Researcher: The target is a TetR family transcriptional regulator from Halobacteriales.

Target sequence: MGTEGDAGNSASEGDTGSGTATDAAGDTHEAIMGATYRALCEHGYADLTMQDIADEFDKSRSLLHYHYDTKEDLLLAFVDQMVGWIGDRLAETETDEPLPRLAEYVDRFVIEPDESDRQTFAVAIAELRVQAVHHPQFREKLQAHYERNVETVADILADGIEAGVFRDVDPERVGEAIYTAMVGARTYQVTLGAADATRRMRDAIAEFVIRELLVADRDVPEYVG

Starting minibinder: SSDKDKILEAAKKFFNEAMEEEKKKTGIKDSGEAAAAVLRNAFKKGNIEAIIAVLIIEIPYFP

Computed backbone of the complex, before any changes:
Amino acid sequence: MGTEGDAGNSASEGDTGSGTATDAAGDTHEAIMGATYRALCEHGYADLTMQDIADEFDKSRSLLHYHYDTKEDLLLAFVDQMVGWIGDRLAETETDEPLPRLAEYVDRFVIEPDESDRQTFAVAIAELRVQAVHHPQFREKLQAHYERNVETVADILADGIEAGVFRDVDPERVGEAIYTAMVGARTYQVTLGAADATRRMRDAIAEFVIRELLVADRDVPEYVG
Amino acid sequence: SSDKDKILEAAKKFFNEAMEEEKKKTGIKDSGEAAAAVLRNAFKKGNIEAIIAVLIIEIPYFP
Repeated sequence: MGTEGDAGNSASEGDTGSGTATDAAGDTHEAIMGATYRALCEHGYADLTMQDIADEFDKSRSLLHYHYDTKEDLLLAFVDQMVGWIGDRLAETETDEPLPRLAEYVDRFVIEPDESDRQTFAVAIAELRVQAVHHPQFREKLQAHYERNVETVADILADGIEAGVFRDVDPERVGEAIYTAMVGARTYQVTLGAADATRRMRDAIAEFVIRELLVADRDVPEYVG
Repeated sequence: SSDKDKILEAAKKFFNEAMEEEKKKTGIKDSGEAAAAVLRNAFKKGNIEAIIAVLIIEIPYFP
């Protein structure tokens, strides 16, 4: 549940006002995640060691090892922290206007034929989802990612309903429909060779979902790649 | 921020290197096929770093 999604490249001992054991444990967690973040930025994954993380950690090295026995345990906890930090990033847009925000979110799924790296990683993501069936700790992380993305779309829709841009619909139901359709199109594009499936689904969502949401007759922004 | 982009780039670089090694070792030529093989092998062998790299790529840039 609730992540500690601070805007978080500050890891140090800046705020000394906390006094509880719970606050101290939270401060230690943030410091360890900040150290991990800095070590990843400097060393990358291939060369990263537990010692590299410890060197970035301004508090006792024994305190780091008290909380995490292995690099693997620490990196799994770091994934949870990244989910929290990136939630703010997924919500970032050029505008606060609901319709362009929604279109921009959906546009992120579109993979052009010349984006071979994105296609390759989308295959890896599809494999991860298959493997997660048998690996509960990774399934749990993918479930959190799913819920966060549905919430992101639902928040855009709720803002648009409040602003009078979108008609009064259930934002979570519509958000889930949009999200799962785009994930499905991505999966088919990269596993079945269904060229342009993400672009075709983006266009279908614009025509048959987003346009039907609009209170006033407006054009949904075109995908321009 | 640019630091979060650096983590994404590092994860991509790490996984791309693993894919190229897989291609050399097995003769797989298609990058998507190599990526799938790398990840299947990571789960079998407990290679947490490869799995985490894909999680990091999935979370920020493939909603």

Modeller: The structures and binding effects here are all predictions, not experimental measurements.

Researcher: What does E49R/F62Y do? Binder E49, in helix 3, forms a salt bridge with target K71, while F62, in the tail, contacts target R118, I125, H145 and R186.

Modeller: Predicted affinity increases greatly, making this mutant the reference. R49 hydrogen-bonds to the backbone of target Y45 and A46, perhaps outweighing repulsion from K71. Y62 keeps the I125 and R186 contacts. Neither substitution can take sole credit.

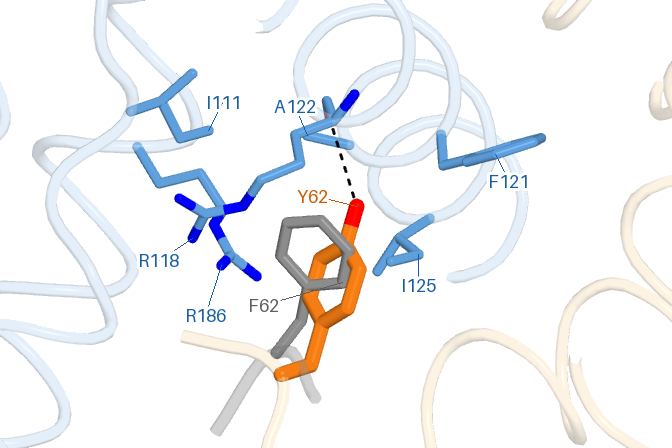
F62Y near target I125 and R186, with the old side chain gray, the new orange and target residues blue. Here and below, any dashes link polar atoms that lie close in one sampled model; the text follows the consensus of the predictions, so the two can differ.

Researcher: And R40N/Y61Q? R40, in helix 2, pairs with target E127; Y61 grazes target I86 and R108.

Modeller: Predicted affinity decreases sharply, and no reliable pose emerges. Losing the salt bridge may contribute.

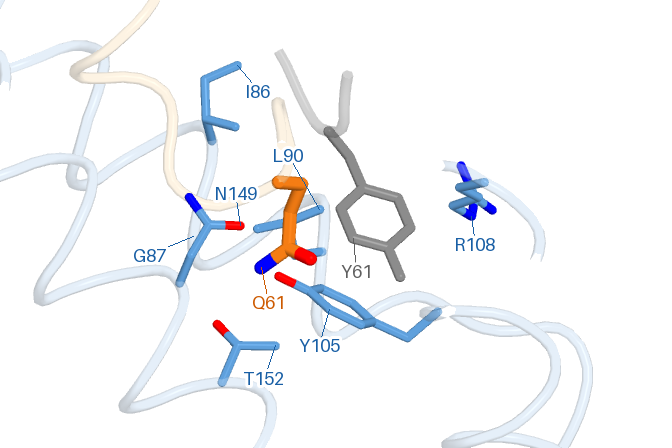
Y61Q overlaid on the reference pose, near target I86 and R108.

Researcher: P60, in helix 3, only brushes target I86. What about P60L?

Modeller: Predicted affinity increases, and this becomes the reference. L60 reaches target M82; leucine probably offers more nonpolar surface and suits a helix better.

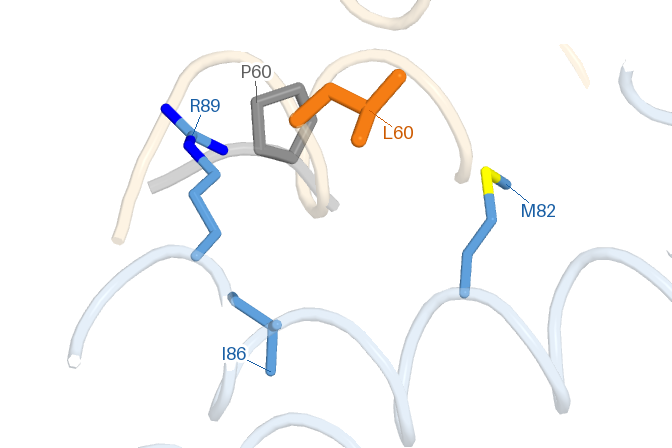
P60L beside target M82, I86 and R89.

Researcher: How does K12V/V54W fare? K12, in helix 1, contacts target D117 and F121; V54, in helix 3, meets target A124, I125 and L128.

Modeller: The pair decreases predicted affinity. V12 loses the D117 salt bridge, while W54 adds contact with F121. Lost charge pairing or crowding could be responsible.

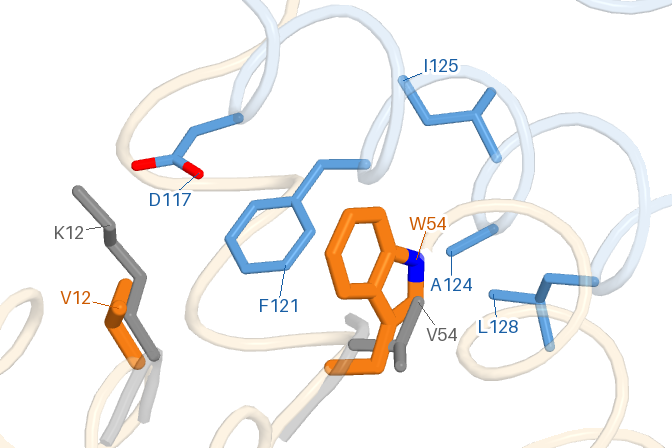
K12V/V54W among target D117, F121 and L128.

Researcher: What of P63Y, where the binder's terminal proline touches target Y105?

Modeller: Predicted affinity is essentially unchanged, so proline stays. Y63 instead meets target I86, L90 and A91 and hydrogen-bonds to N149, apparently an even trade.

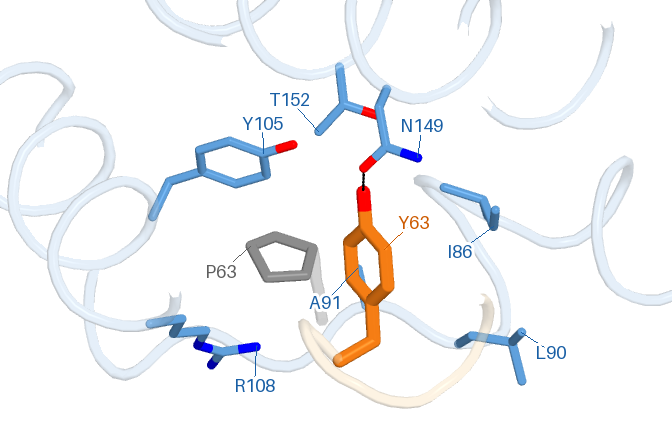
P63Y near target L90, Y105 and N149, with the old binder overlaid on the new pose.

Researcher: F14, in helix 1, rests against target loop residues Y45 and A46. What happens with F14W?

Modeller: There is a large decrease in predicted affinity. W14 keeps both partners, while binder A36 loses target E127. The contacts hardly explain so large an effect; the bigger ring may fit poorly.

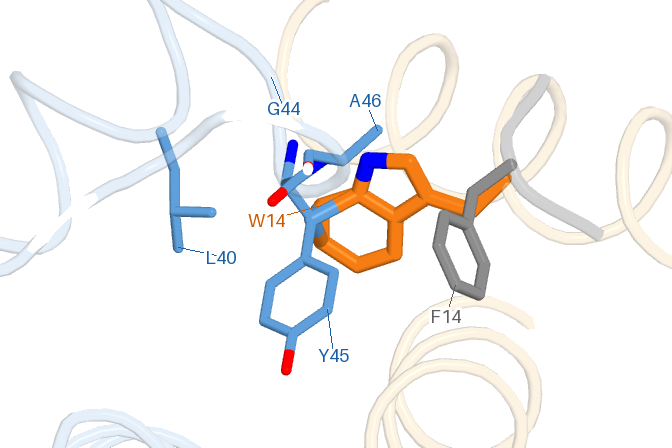
F14W against target Y45 and A46.

Researcher: And D3W/R49W? D3, in helix 1, touches target Y37 and C41; R49 bonds to target Y45 and A46 and touches E72.

Modeller: Here predicted affinity decreases. W3 meets target Y37, F78 and W85. W49 gains nonpolar contacts but loses the A46 hydrogen bond, and binder A10 leaves target G44 and Y45, suggesting a disturbed fit at that loop.

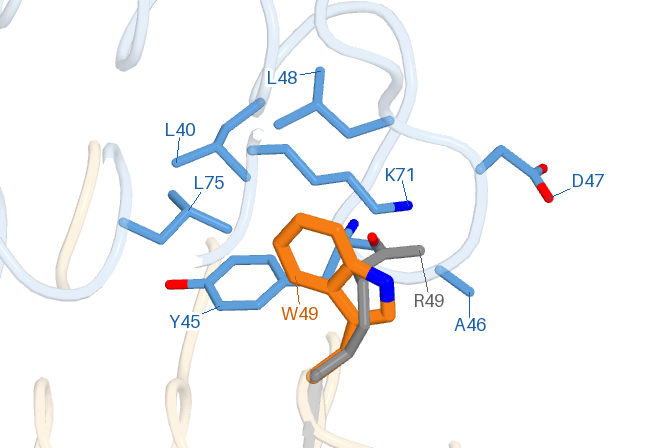
R49W near target Y45, A46 and K71.

Researcher: In helix 2, S31 touches target T120, and A35 touches target A124. What does S31E/A35S give?

Modeller: Predicted affinity decreases steeply. The binder cannot be placed with confidence, so I can only infer that added bulk, charge or polarity suits this patch poorly.

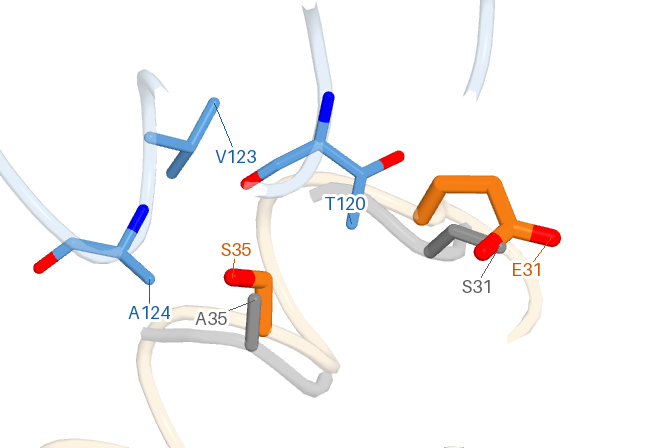
S31E/A35S overlaid on the reference pose, beside target T120 and A124.

Researcher: How about M19I/I59V? M19, in helix 1, contacts target T120; I59, in helix 3, meets target M82, V83 and H145.

Modeller: Predicted affinity holds about level, and the reference stands. I19 only skims T120, while V59 keeps its partners and gains a backbone hydrogen bond with target R89, possibly compensating.

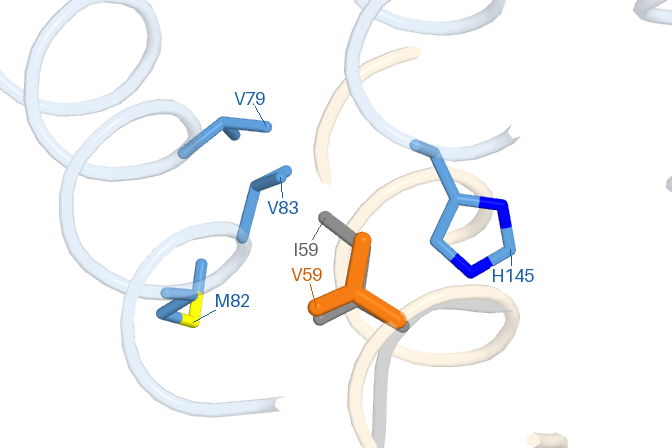
I59V among target M82, V83 and H145.

Researcher: N16, in helix 1, lies against target F121. Does N16I matter?

Modeller: It leaves predicted affinity about the same, so N16 stays. Isoleucine also touches F121, suggesting this contact needs no amide.

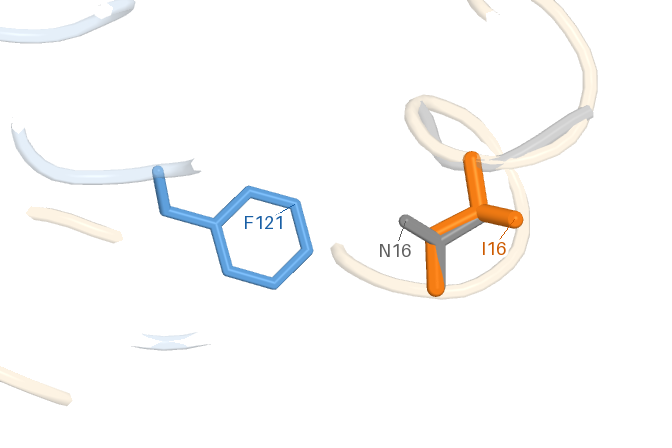
N16I beside target F121.

Researcher: What about L55N? This helix 3 leucine sits among target V79, L128, F138 and L142.

Modeller: Predicted affinity decreases greatly, with no dependable pose. Asparagine probably sheds water at a cost this hydrophobic pocket cannot repay.

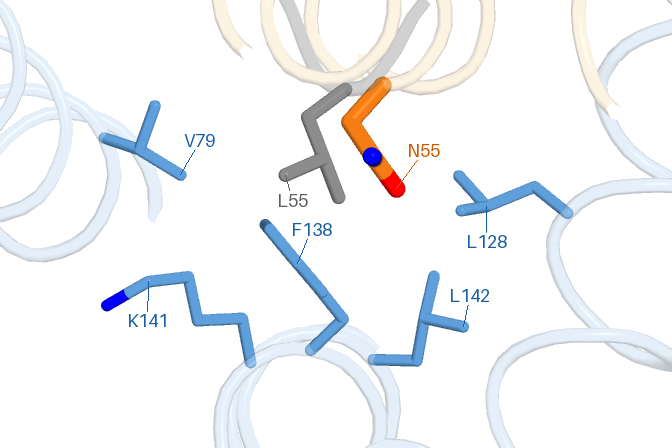
L55N overlaid on the reference pose, among target V79, L128, F138 and L142.

Researcher: And I59F/Y61Q? I59 contacts target M82, V83 and H145; Y61 now hydrogen-bonds to target D117 and touches R118 and F121.

Modeller: Little changes in predicted affinity, and neither is kept. F59 adds target V79 and K141, while Q61 largely withdraws. These effects may cancel, or both positions may be tolerant, which would implicate R40N in the earlier pair.

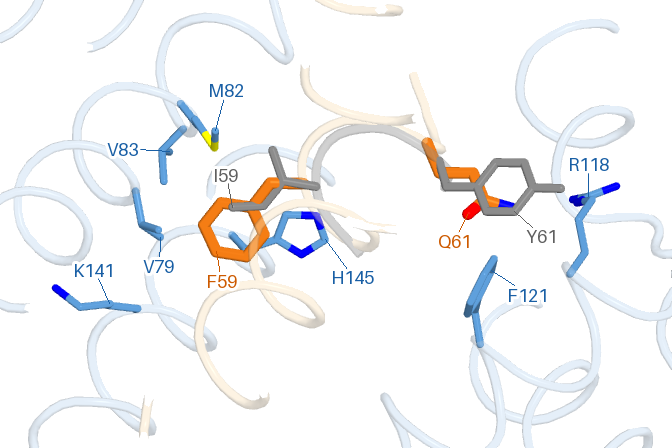
I59F/Y61Q with target V79, M82, F121 and K141.

Researcher: F14 and R49 both engage target Y45 and A46. What follows from F14V/R49A?

Modeller: A decrease in predicted affinity. V14 still touches both, but A49 only contacts Y45, without hydrogen bonds. Losing those bonds or the aromatic ring could explain it.

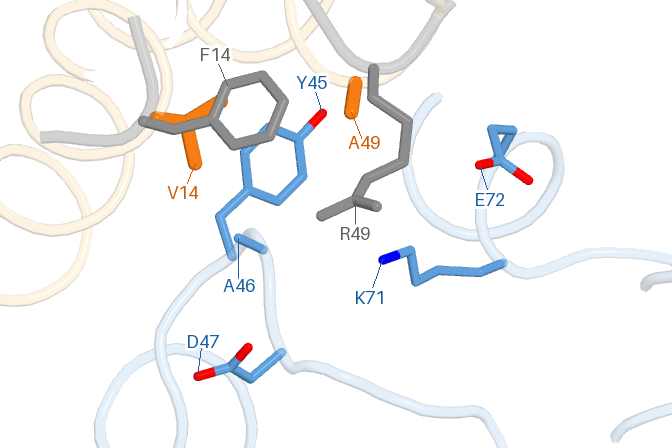
F14V/R49A around target Y45 and A46.

Researcher: What does V54A do, given valine's contacts with target A124, I125 and L128?

Modeller: Predicted affinity stays roughly constant, and valine remains. A54 makes only glancing contact with I125 and L128, so valine's bulk seems dispensable.

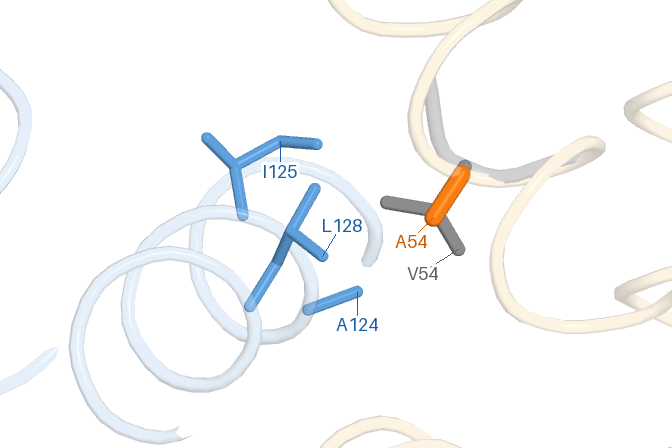
V54A facing target A124, I125 and L128.

Researcher: And K12Y/I48L? K12 contacts target D117 and F121; I48, in helix 3, touches target L76 and F138.

Modeller: No appreciable change in predicted affinity results. Y12 retains only F121, and binder L48 trades target L76 for E72. The D117 salt bridge thus looks optional, hinting that V54W mattered in the earlier pair.

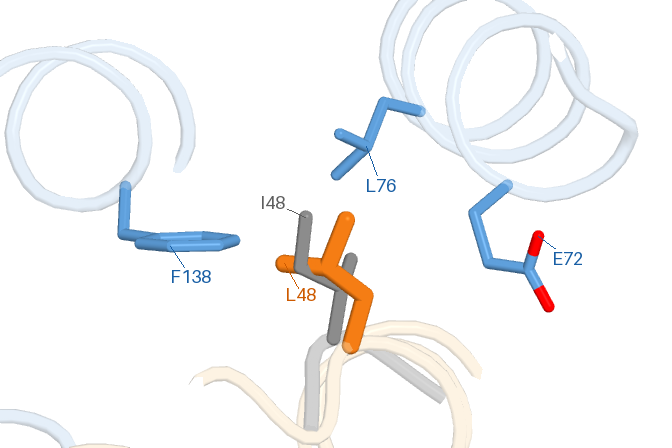
I48L near target E72, L76 and F138.

Researcher: Which design ranks best overall?

Modeller: The E49R/P60L/F62Y mutant, with predicted affinity far above the start: SSDKDKILEAAKKFFNEAMEEEKKKTGIKDSGEAAAAVLRNAFKKGNIRAIIAVLIIEILYYP

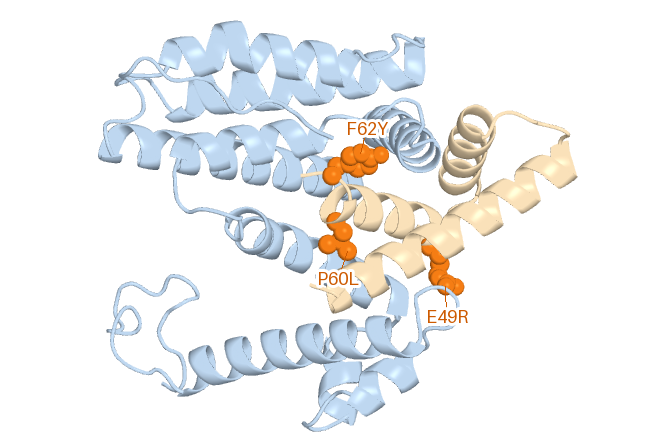
The final complex, target pale blue and binder pale orange, with E49R/P60L/F62Y as orange spheres.

Researcher: What does this target want from a binder?

Modeller: The predictions favor hydrophobic side chains at binder positions 55, 60 and 14: leucine in the target's V79, L128, F138 and L142 pocket, leucine against M82, and phenylalanine against Y45 and A46. Less certainly, because the evidence comes from paired substitutions, they favor R49 bonding to that loop's backbone, R40 pairing with target E127, Y62 beside target R186, and small residues at 31 and 35.

Binder positions 12, 16, 19, 48, 59, 61 and 63 appear more forgiving. The predictions argue against a polar residue at 55, proline at 60 and tryptophan at 14, and more tentatively against tryptophan at 54 or at 3 and 49 together.